# Side-chain swaps in a minibinder for a resolvase HTH domain-containing protein

A loop tyrosine is the only aromatic residue at this site on a bacterial resolvase HTH domain-containing protein. Beside it runs a helical surface rich in leucine and alanine, with charged residues at the edges.

Target sequence: MTPQEAKTILDFLADGVNPETGEVLSGQNLYNQPRIIRALFLASSALEVRTRKEMKKKGLPANAGKPWSEEEDNRLLAAYDGGLPIPELAEAHGRTRSAISSRLVKFGRLEEDAAVSRRA

Starting minibinder, 89 residues: NKLSKKEMMKIIEMYIKFLDKLLKDKDLPKEFKKFAKALKVLLEVFYEDMKDGDDKEDEKEFRAYFKAFRELIEFLMELIKEDKKKKKQ

This is the structural model for those sequences.
């Protein structure tokens, strides 16, 4: 189980949702206690904060190595065509400059030589 | 009166062992298994953070999280206890 999957389960429980079935939890009075809801949210927050802190220590962007969706591709192309430079695209997408350049080459926005060397 | 970082880490180890033992229970409802697995991941991540961290600001934050984790472990045990009562009826 990944930290992200664990966070999702805790978030379901905090919302009173059975993480196995997606249905409203039976015996909701036990789950509706303010101290339990607060503890679940704090635990969920701890997973998110620690995951981000660990990624920063390793120097990896948040989305490094994640597959590209059609939605993200469309955002990338729209921002590039609108004139956003590659360093800003990398920051906005949470990816490396190399990943941005490679994706733009794949979509024909950039030549492979320019993507690899950044030659003027 | 306040637990030290080393004392909190020992208690977390005990909770992880408890959760591992609990996850071997074939009669545990699937939703409680998911909760126990999520708590185990949470405790493992937190344990590793405590090993690496030594900042005074981190110590105050660790105590706040530790209190929440203890409450969630106790809550899981309450859920299981209440579930066993219903099945015995």
């Amino acid at each position: 189980m990944t930290p992200q999957e664990a966070k999702t389960i805790l978030d379901f429980l905090a919302d009173g949702v059975n993480p196995e079935t997606g249905e409203v939890l039976s015996g909701q009075n036990l789950y509706n206690q303010p101290r339990i809801i607060r503890a679940l949210f704090l635990a969920s927050s701890a997973l998110e904060v620690r995951t981000r802190k660990e990624m920063k220590k390793k120097g990896l962007p948040a989305n490094a190595g994640k597959p590209w969706s059609e939605e993200e591709d469309n955002r990338l192309l729209a921002a590039y065509d609108g004139g956003l430079p590659i360093p800003e695209l990398a920051e906005a997408h949470g990816r490396t400059r190399s990943a941005i350049s490679s994706r733009l080459v794949k979509f024909g926005r950039l030549e492979e030589d320019a993507a690899v060397s950044r030659r003027a | 009166n306040k637990l030290s970082k080393k004392e909190m880490m020992k208690i977390i180890e005990m909770y992880i062992k408890f959760l591992d033992k609990l996850l071997k229970d074939k009669d545990l409802p699937k939703e409680f298994k998911k909760f126990a697995k999520a708590l185990k991941v949470l405790l493992e991540v937190f344990y590793e953070d405590m090993k690496d961290g030594d900042d005074k600001e981190d110590e105050k934050e660790f105590r706040a999280y530790f209190k929440a984790f203890r409450e969630l472990i106790e809550f899981l045990m309450e859920l299981i206890k209440e579930d066993k009562k219903k099945k015995k009826q």

All structures and outcomes here are computed predictions, and none is a laboratory measurement.

The binder's second helix lies across the target's Ala6, Ile9, Leu10 and Leu47, with salt bridges to target Glu20 and Arg50. Its third helix runs from the target's Ala46 to the loop bearing Leu30 and that tyrosine, Tyr31. Each mutant is built on the best design so far and compared with it.

## Y65L

Binder Tyr65, in the third helix, rests against the target's Leu42 and Ala46. With Y65L on the binder, predicted binding is level with the starting design, and the swap is not kept.

Leucine reaches the same residues, although binder Phe69 loses touch with target Ala43. In this setting, an aliphatic side chain seems able to stand in for the ring.

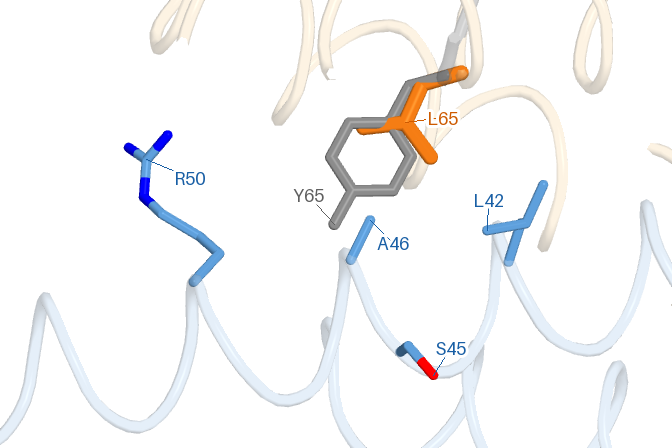
Y65L is shown with the old side chain in gray, the new one in orange, and target Leu42, Ser45, Ala46 and Arg50 in blue. Only one of the repeated predictions is pictured each time, with dashes for its possible hydrogen bonds; the text follows the consensus of the predictions, so the two can differ.

## A68G, F75Y and L79F

In the third helix, binder Ala68 meets target Ala39 and Leu42. Binder Phe75 and Leu79 cover target Leu30 and Tyr31, with Phe75 also reaching Ile36. The predicted outcome of A68G, F75Y and L79F is a large loss of binding, so the starting design stays.

The mutant cannot be placed reliably on the target, leaving no new contacts to interpret. Glycine may destabilize the helix and the larger side chains may crowd the loop, but their effects cannot be separated.

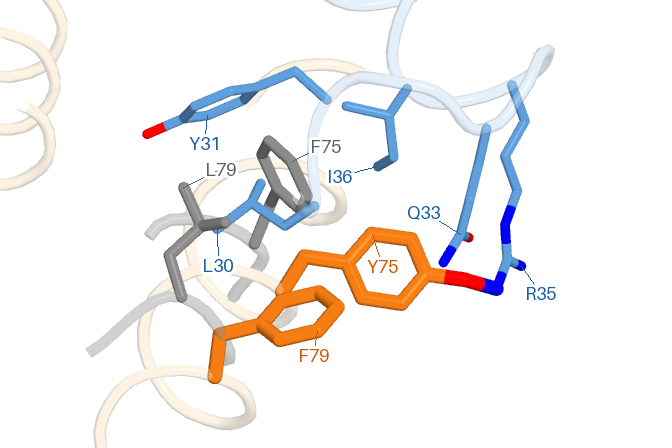
F75Y and L79F appear with target Leu30, Tyr31, Gln33, Arg35 and Ile36.

## K30E, K34M and F35L

In the second helix, binder Lys30 touches target Glu20. Binder Lys34 lies along target Ile9, Pro19 and Glu20, hydrogen bonding to the proline's backbone and forming a salt bridge with the glutamate. Binder Phe35 sits among target Leu10, Leu13 and Leu40. Grafting K30E, K34M and F35L onto the design loosens its modelled grip, and all are dropped.

Glu30 puts a negative charge near target Glu20, Met34 loses the lysine's polar bonds, and Leu35 reaches only target Leu13. Binder Glu31 also leaves target Asn18. Repulsion and thinner hydrophobic packing are both plausible causes.

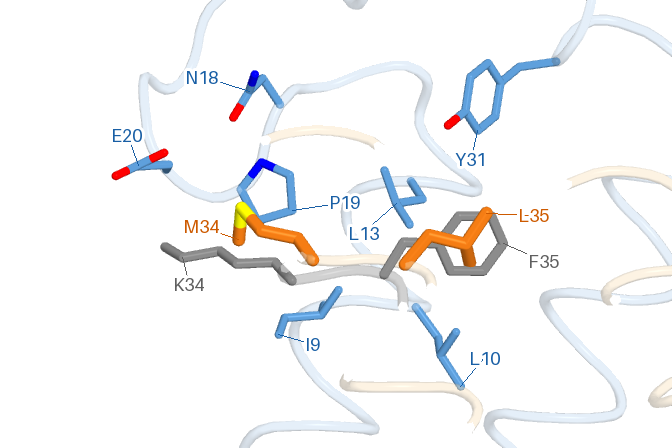
K34M and F35L appear with target residues including Ile9, Leu10, Leu13, Pro19 and Glu20.

## D49E

Binder Asp49, in the second helix, forms a salt bridge with target Arg50. If D49E is introduced, binding is expected to stay about the same, so aspartate remains.

Glutamate makes the same bridge. The flexible arginine can probably accommodate either length of acid.

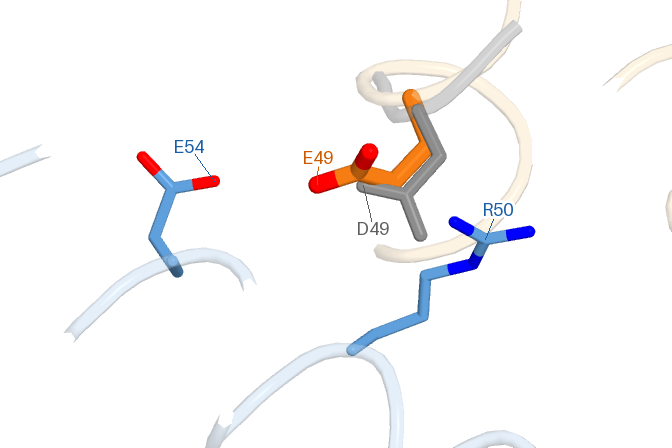
D49E appears beside target Arg50 and Glu54.

## L43S

Binder Leu43 belongs to the second helix but has no lasting contact with the target. With L43S on the binder, predicted binding rises, and this mutant becomes the best design so far.

Serine also stays off the target. Elsewhere, binder Phe46 gains a contact with target Ala46, while binder Phe69 loses target Ala43. The helices may settle a little differently, but the contacts do not directly explain the gain.

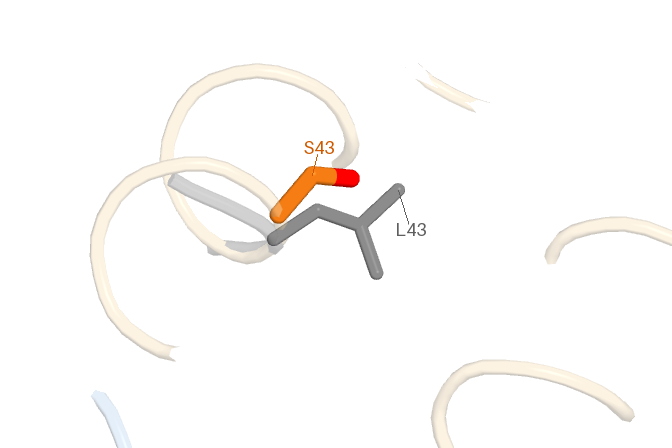
L43S is shown with no target residue near enough to draw.

## Y65F

Binder Tyr65 now touches target Ser45 as well as Leu42 and Ala46. The computed outcome of Y65F is a loss of binding, and tyrosine stays.

Phenylalanine retains target Leu42 and Ala46 but misses Ser45, and binder Phe46 parts from target Ala46. The hydroxyl may help in this particular arrangement, which would fit leucine's being tolerated earlier, when there was no Ser45 contact to lose.

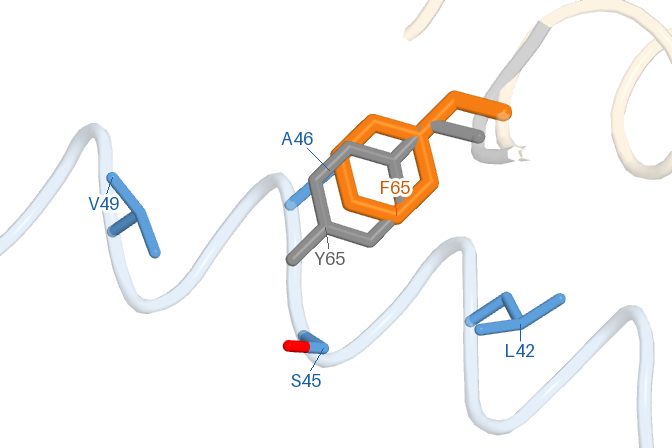
Y65F appears with target Leu42, Ser45, Ala46 and Val49.

## K34T, Y65F and K84R

Binder Lys34 bonds to target Pro19 and Glu20, binder Tyr65 meets target Leu42, Ser45 and Ala46, and binder Lys84 lies off the interface in the third helix. Adding K34T, Y65F and K84R weakens the predicted grip, and the mutant is set aside.

Thr34 exchanges the lysine's polar bonds for a hydrogen bond to target Glu20, Arg84 remains unengaged, and binder Val45 gains target Leu47. The contacts lost with Y65F alone disappear again, so that swap could be enough to explain the decline.

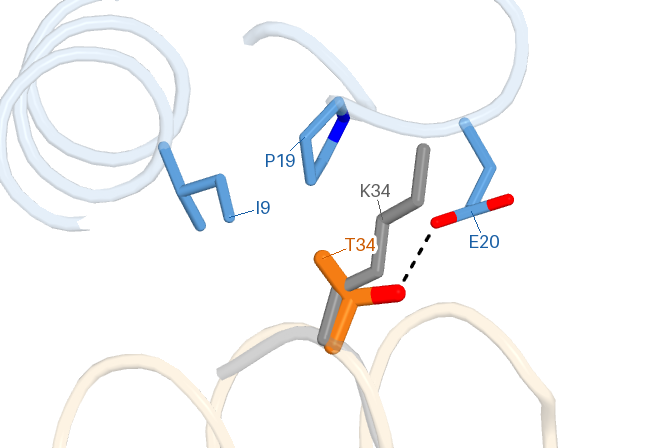
K34T appears against target Ile9, Pro19 and Glu20.

## D20N, K34I and D55E

Binder Asp20, in the first helix, and Asp55, in a loop, have no stable target partner, whereas Lys34 holds target Ile9, Pro19 and Glu20. If D20N, K34I and D55E are introduced, modelled binding hardly changes. None is carried forward.

Asn20 and Glu55 stay off the target. Ile34 covers the same residues as lysine without its salt bridge or hydrogen bond. Nonpolar contact may therefore supply much of this position's value, unless the accompanying swaps offset a loss.

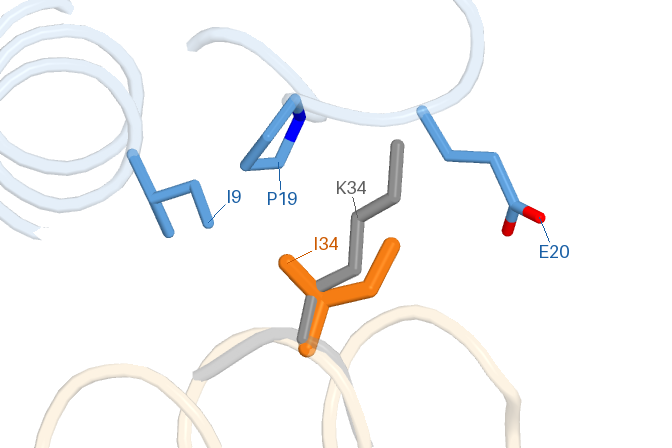
K34I appears against target Ile9, Pro19 and Glu20.

## A68F

The methyl group of binder Ala68 fits against target Ala39 and Leu42. With A68F on the binder, predicted binding falls, so alanine is retained.

The ring adds target Ala43 to those contacts, and binder Asp49 gains packing against target Arg50, but binder Tyr65 loses target Leu42. Bulk between such close helices probably disturbs the neighbouring fit.

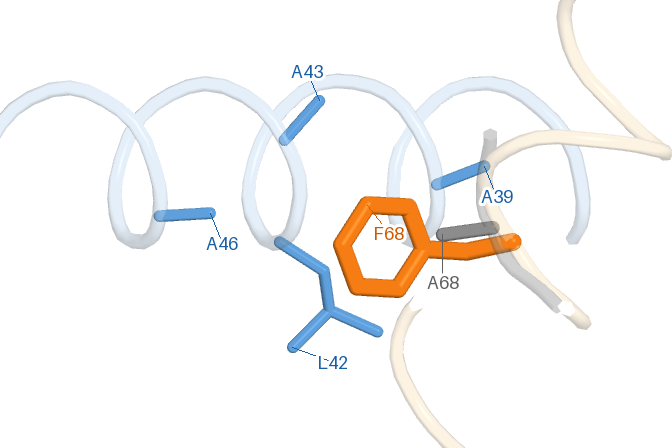
A68F appears with target Ala39, Leu42, Ala43 and Ala46.

## K30R

Binder Lys30 leans on target Glu20 at the rim of the site. The predicted outcome of K30R is no real change in binding, and lysine stays.

Arginine touches the same glutamate and carries the same charge, which likely makes the two interchangeable here.

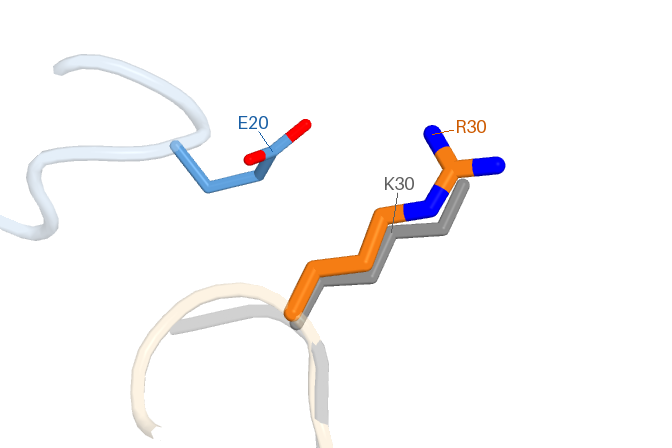
K30R appears beside target Glu20.

## K30R, E31S and L42V

Along the second helix, binder Lys30 meets target Glu20, binder Glu31 meets target Asn18, and binder Leu42 nestles against target Ala43 and Leu47. Grafting on K30R, E31S and L42V loosens the computed grip, and the swaps are discarded.

Arg30 gains a salt bridge to target Glu20, while Ser31 only grazes that loop. Val42 keeps the leucine's partners, but binder Phe46 loses target Ala46. Since K30R alone is neutral, suspicion falls on serine's short reach or on valine, which is smaller than leucine and less suited to a helix.

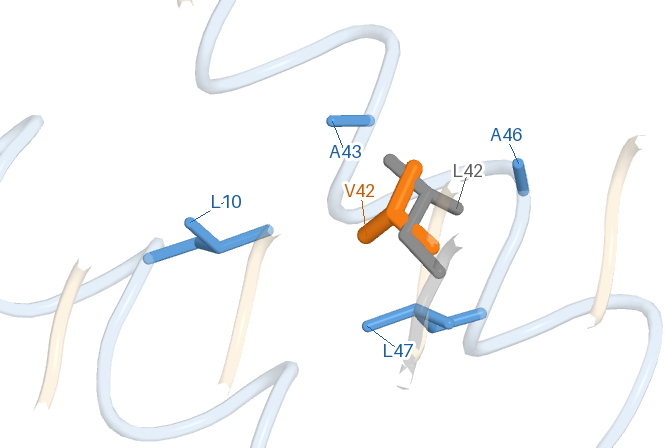
L42V appears with target Leu10, Ala43, Ala46 and Leu47.

## E31R, F32V and L72I

Binder Glu31 touches target Asn18, and its neighbour Phe32 brushes target Tyr31. In the third helix, binder Leu72 lies on target Ala39 and Leu40. If E31R, F32V and L72I are introduced, binding is predicted to weaken sharply, so none is kept.

Arg31 adds a hydrogen bond to target Tyr31, Val32 makes no lasting contact, and Ile72 retains the leucine's partners. Binder Val45 gains target Leu47, and binder Glu78 pairs with target Arg35. These contacts do not explain the loss, though two new beta-branched residues might strain the helices.

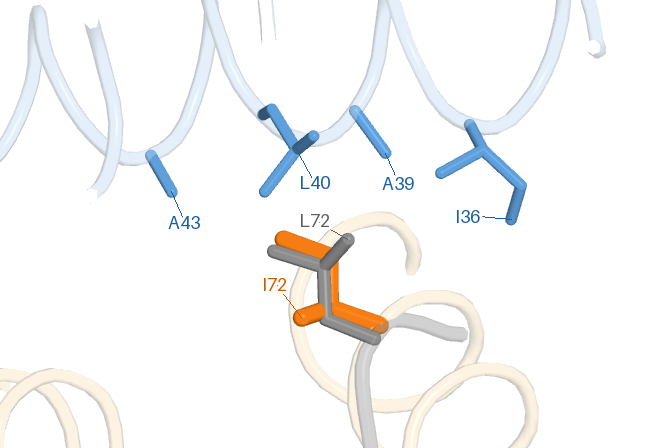
L72I appears with target Ile36, Ala39, Leu40 and Ala43.

## K2N, D58Q and E82R

Binder Lys2, near the amino terminus, and Asp58, in the third helix, have no persistent target contact in the best design so far. Further along that helix, Glu82 skims target Leu30. With K2N, D58Q and E82R on the binder, predicted binding goes up, and all three are carried forward.

Arg82 settles against target Leu30, while Asn2 and Gln58 remain unengaged. Binder Glu31, Phe35 and Glu71 gain contacts with target Leu25, Tyr31 and Arg35, respectively. Arginine's long aliphatic stem may suit the leucine, but no single swap can be credited.

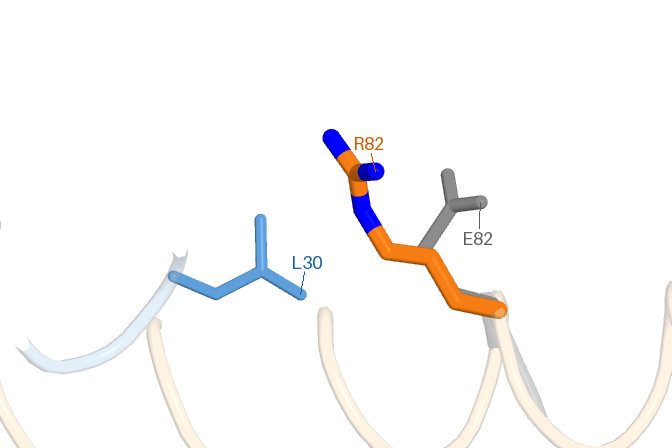
E82R appears beside target Leu30, with the old binder overlaid on the new pose.

## F46L

Binder Phe46, in the second helix, touches target Ala46. The modelled outcome of F46L is a gain in binding, making this mutant the best design so far.

Leu46 has no regular target contact, and binder Glu31 eases away from target Leu25, so the contacts do not account for the gain. Leucine may fit better among the binder's own helices. The result also cautions against blaming earlier declines on the lost Phe46 contact.

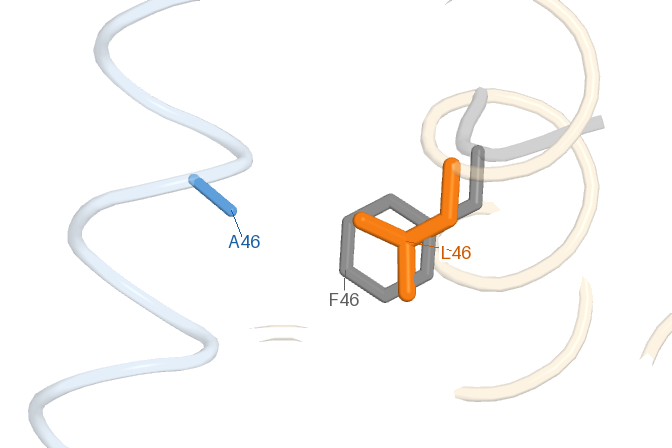
F46L appears near target Ala46.

## Y65F alongside Leu46

In this design, binder Tyr65 touches target Leu42 and Ala46 but not Ser45. Grafting on Y65F leaves the predicted grip essentially unchanged, and tyrosine is retained.

Phenylalanine preserves those contacts. Taken together, the swaps at this position suggest that tyrosine has an advantage only when it reaches target Ser45.

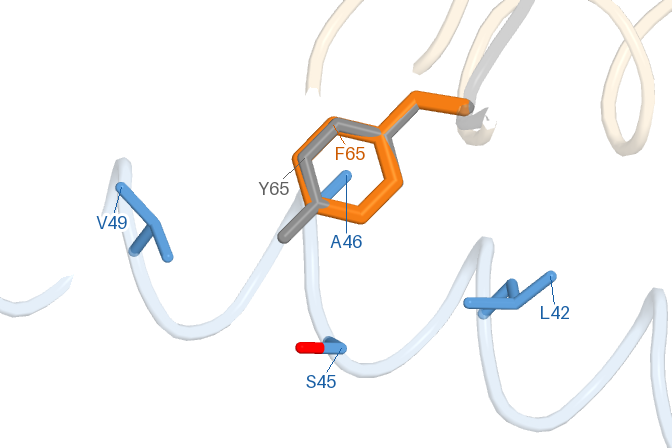
Y65F is shown with target Leu42, Ser45, Ala46 and Val49.

## E31F, V41I and D49E

In the second helix, binder Glu31 grazes target Asn18, Pro19 and Leu25, binder Val41 sits against target Met1, Pro3 and Ala6, and binder Asp49 pairs with target Arg50. If E31F, V41I and D49E are introduced, binding is expected to weaken, and the mutant is dropped.

Phe31 presses on target Leu13, Asn18, Pro19, Leu25 and Tyr31, Ile41 keeps the valine's partners, and Glu49 adds a bridge to target Lys53. However, binder Phe35 loses target Tyr31 and Leu40, and binder Leu79 loses target Leu30. D49E alone was neutral earlier, so the new ring may be displacing more useful packing, though V41I could contribute.

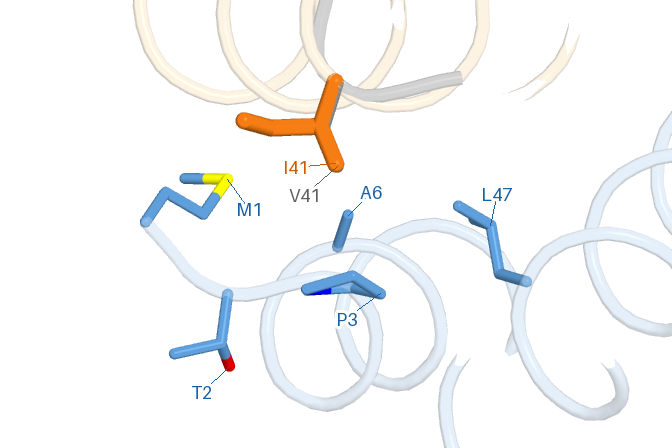
V41I appears with target Met1, Thr2, Pro3, Ala6 and Leu47.

## K2N, L43S, F46L, D58Q and E82R together

The best design overall carries these five swaps. Its predicted binding is far better than that of the starting design, and its interface is modelled with confidence.

Final sequence: NNLSKKEMMKIIEMYIKFLDKLLKDKDLPKEFKKFAKALKVLSEVLYEDMKDGDDKEQEKEFRAYFKAFRELIEFLMELIKRDKKKKKQ

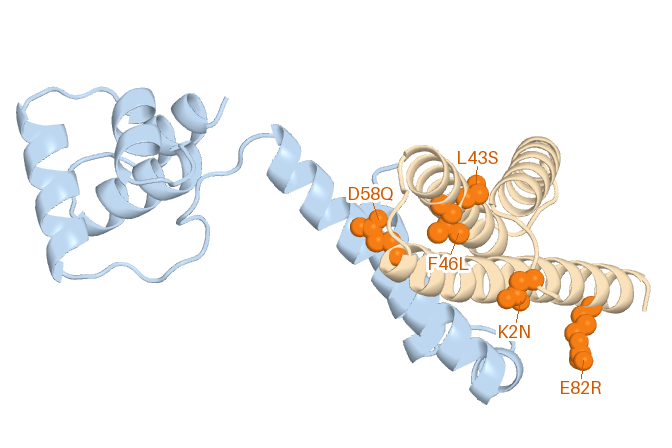
The final complex is shown with the target in pale blue, the binder in pale orange and the changed side chains as orange spheres.

## What this target wants

The predictions favor a hydrophobic face spread over two helices. Binder Phe35, Ala38, Val41 and Leu42 cover the target's amino-terminal helix and its Leu40, Ala43 and Leu47. Binder Tyr65, a small Ala68 and Leu72 follow the target from Ala39 to Ala46, while binder Phe75, Leu79 and Arg82 cover the target's Leu30 and Tyr31 loop. Most of these positions are not tested singly.

At the binder's rim, the models favor a positive residue at position 30, lysine or possibly isoleucine at 34, and either acid at 49 facing target Arg50. Just off the interface, the binder's smaller Ser43 and Leu46 each improve predicted binding.

The predictions argue against a large ring at binder position 68, and against removing the Tyr65 hydroxyl where that residue reaches target Ser45. Combined swaps suggest caution with an acid facing target Glu20, extra bulk around target Tyr31, and glycine or new beta-branched residues in the central hydrophobic face. Added contacts are a poor guide to predicted binding when they cost the packing already in place.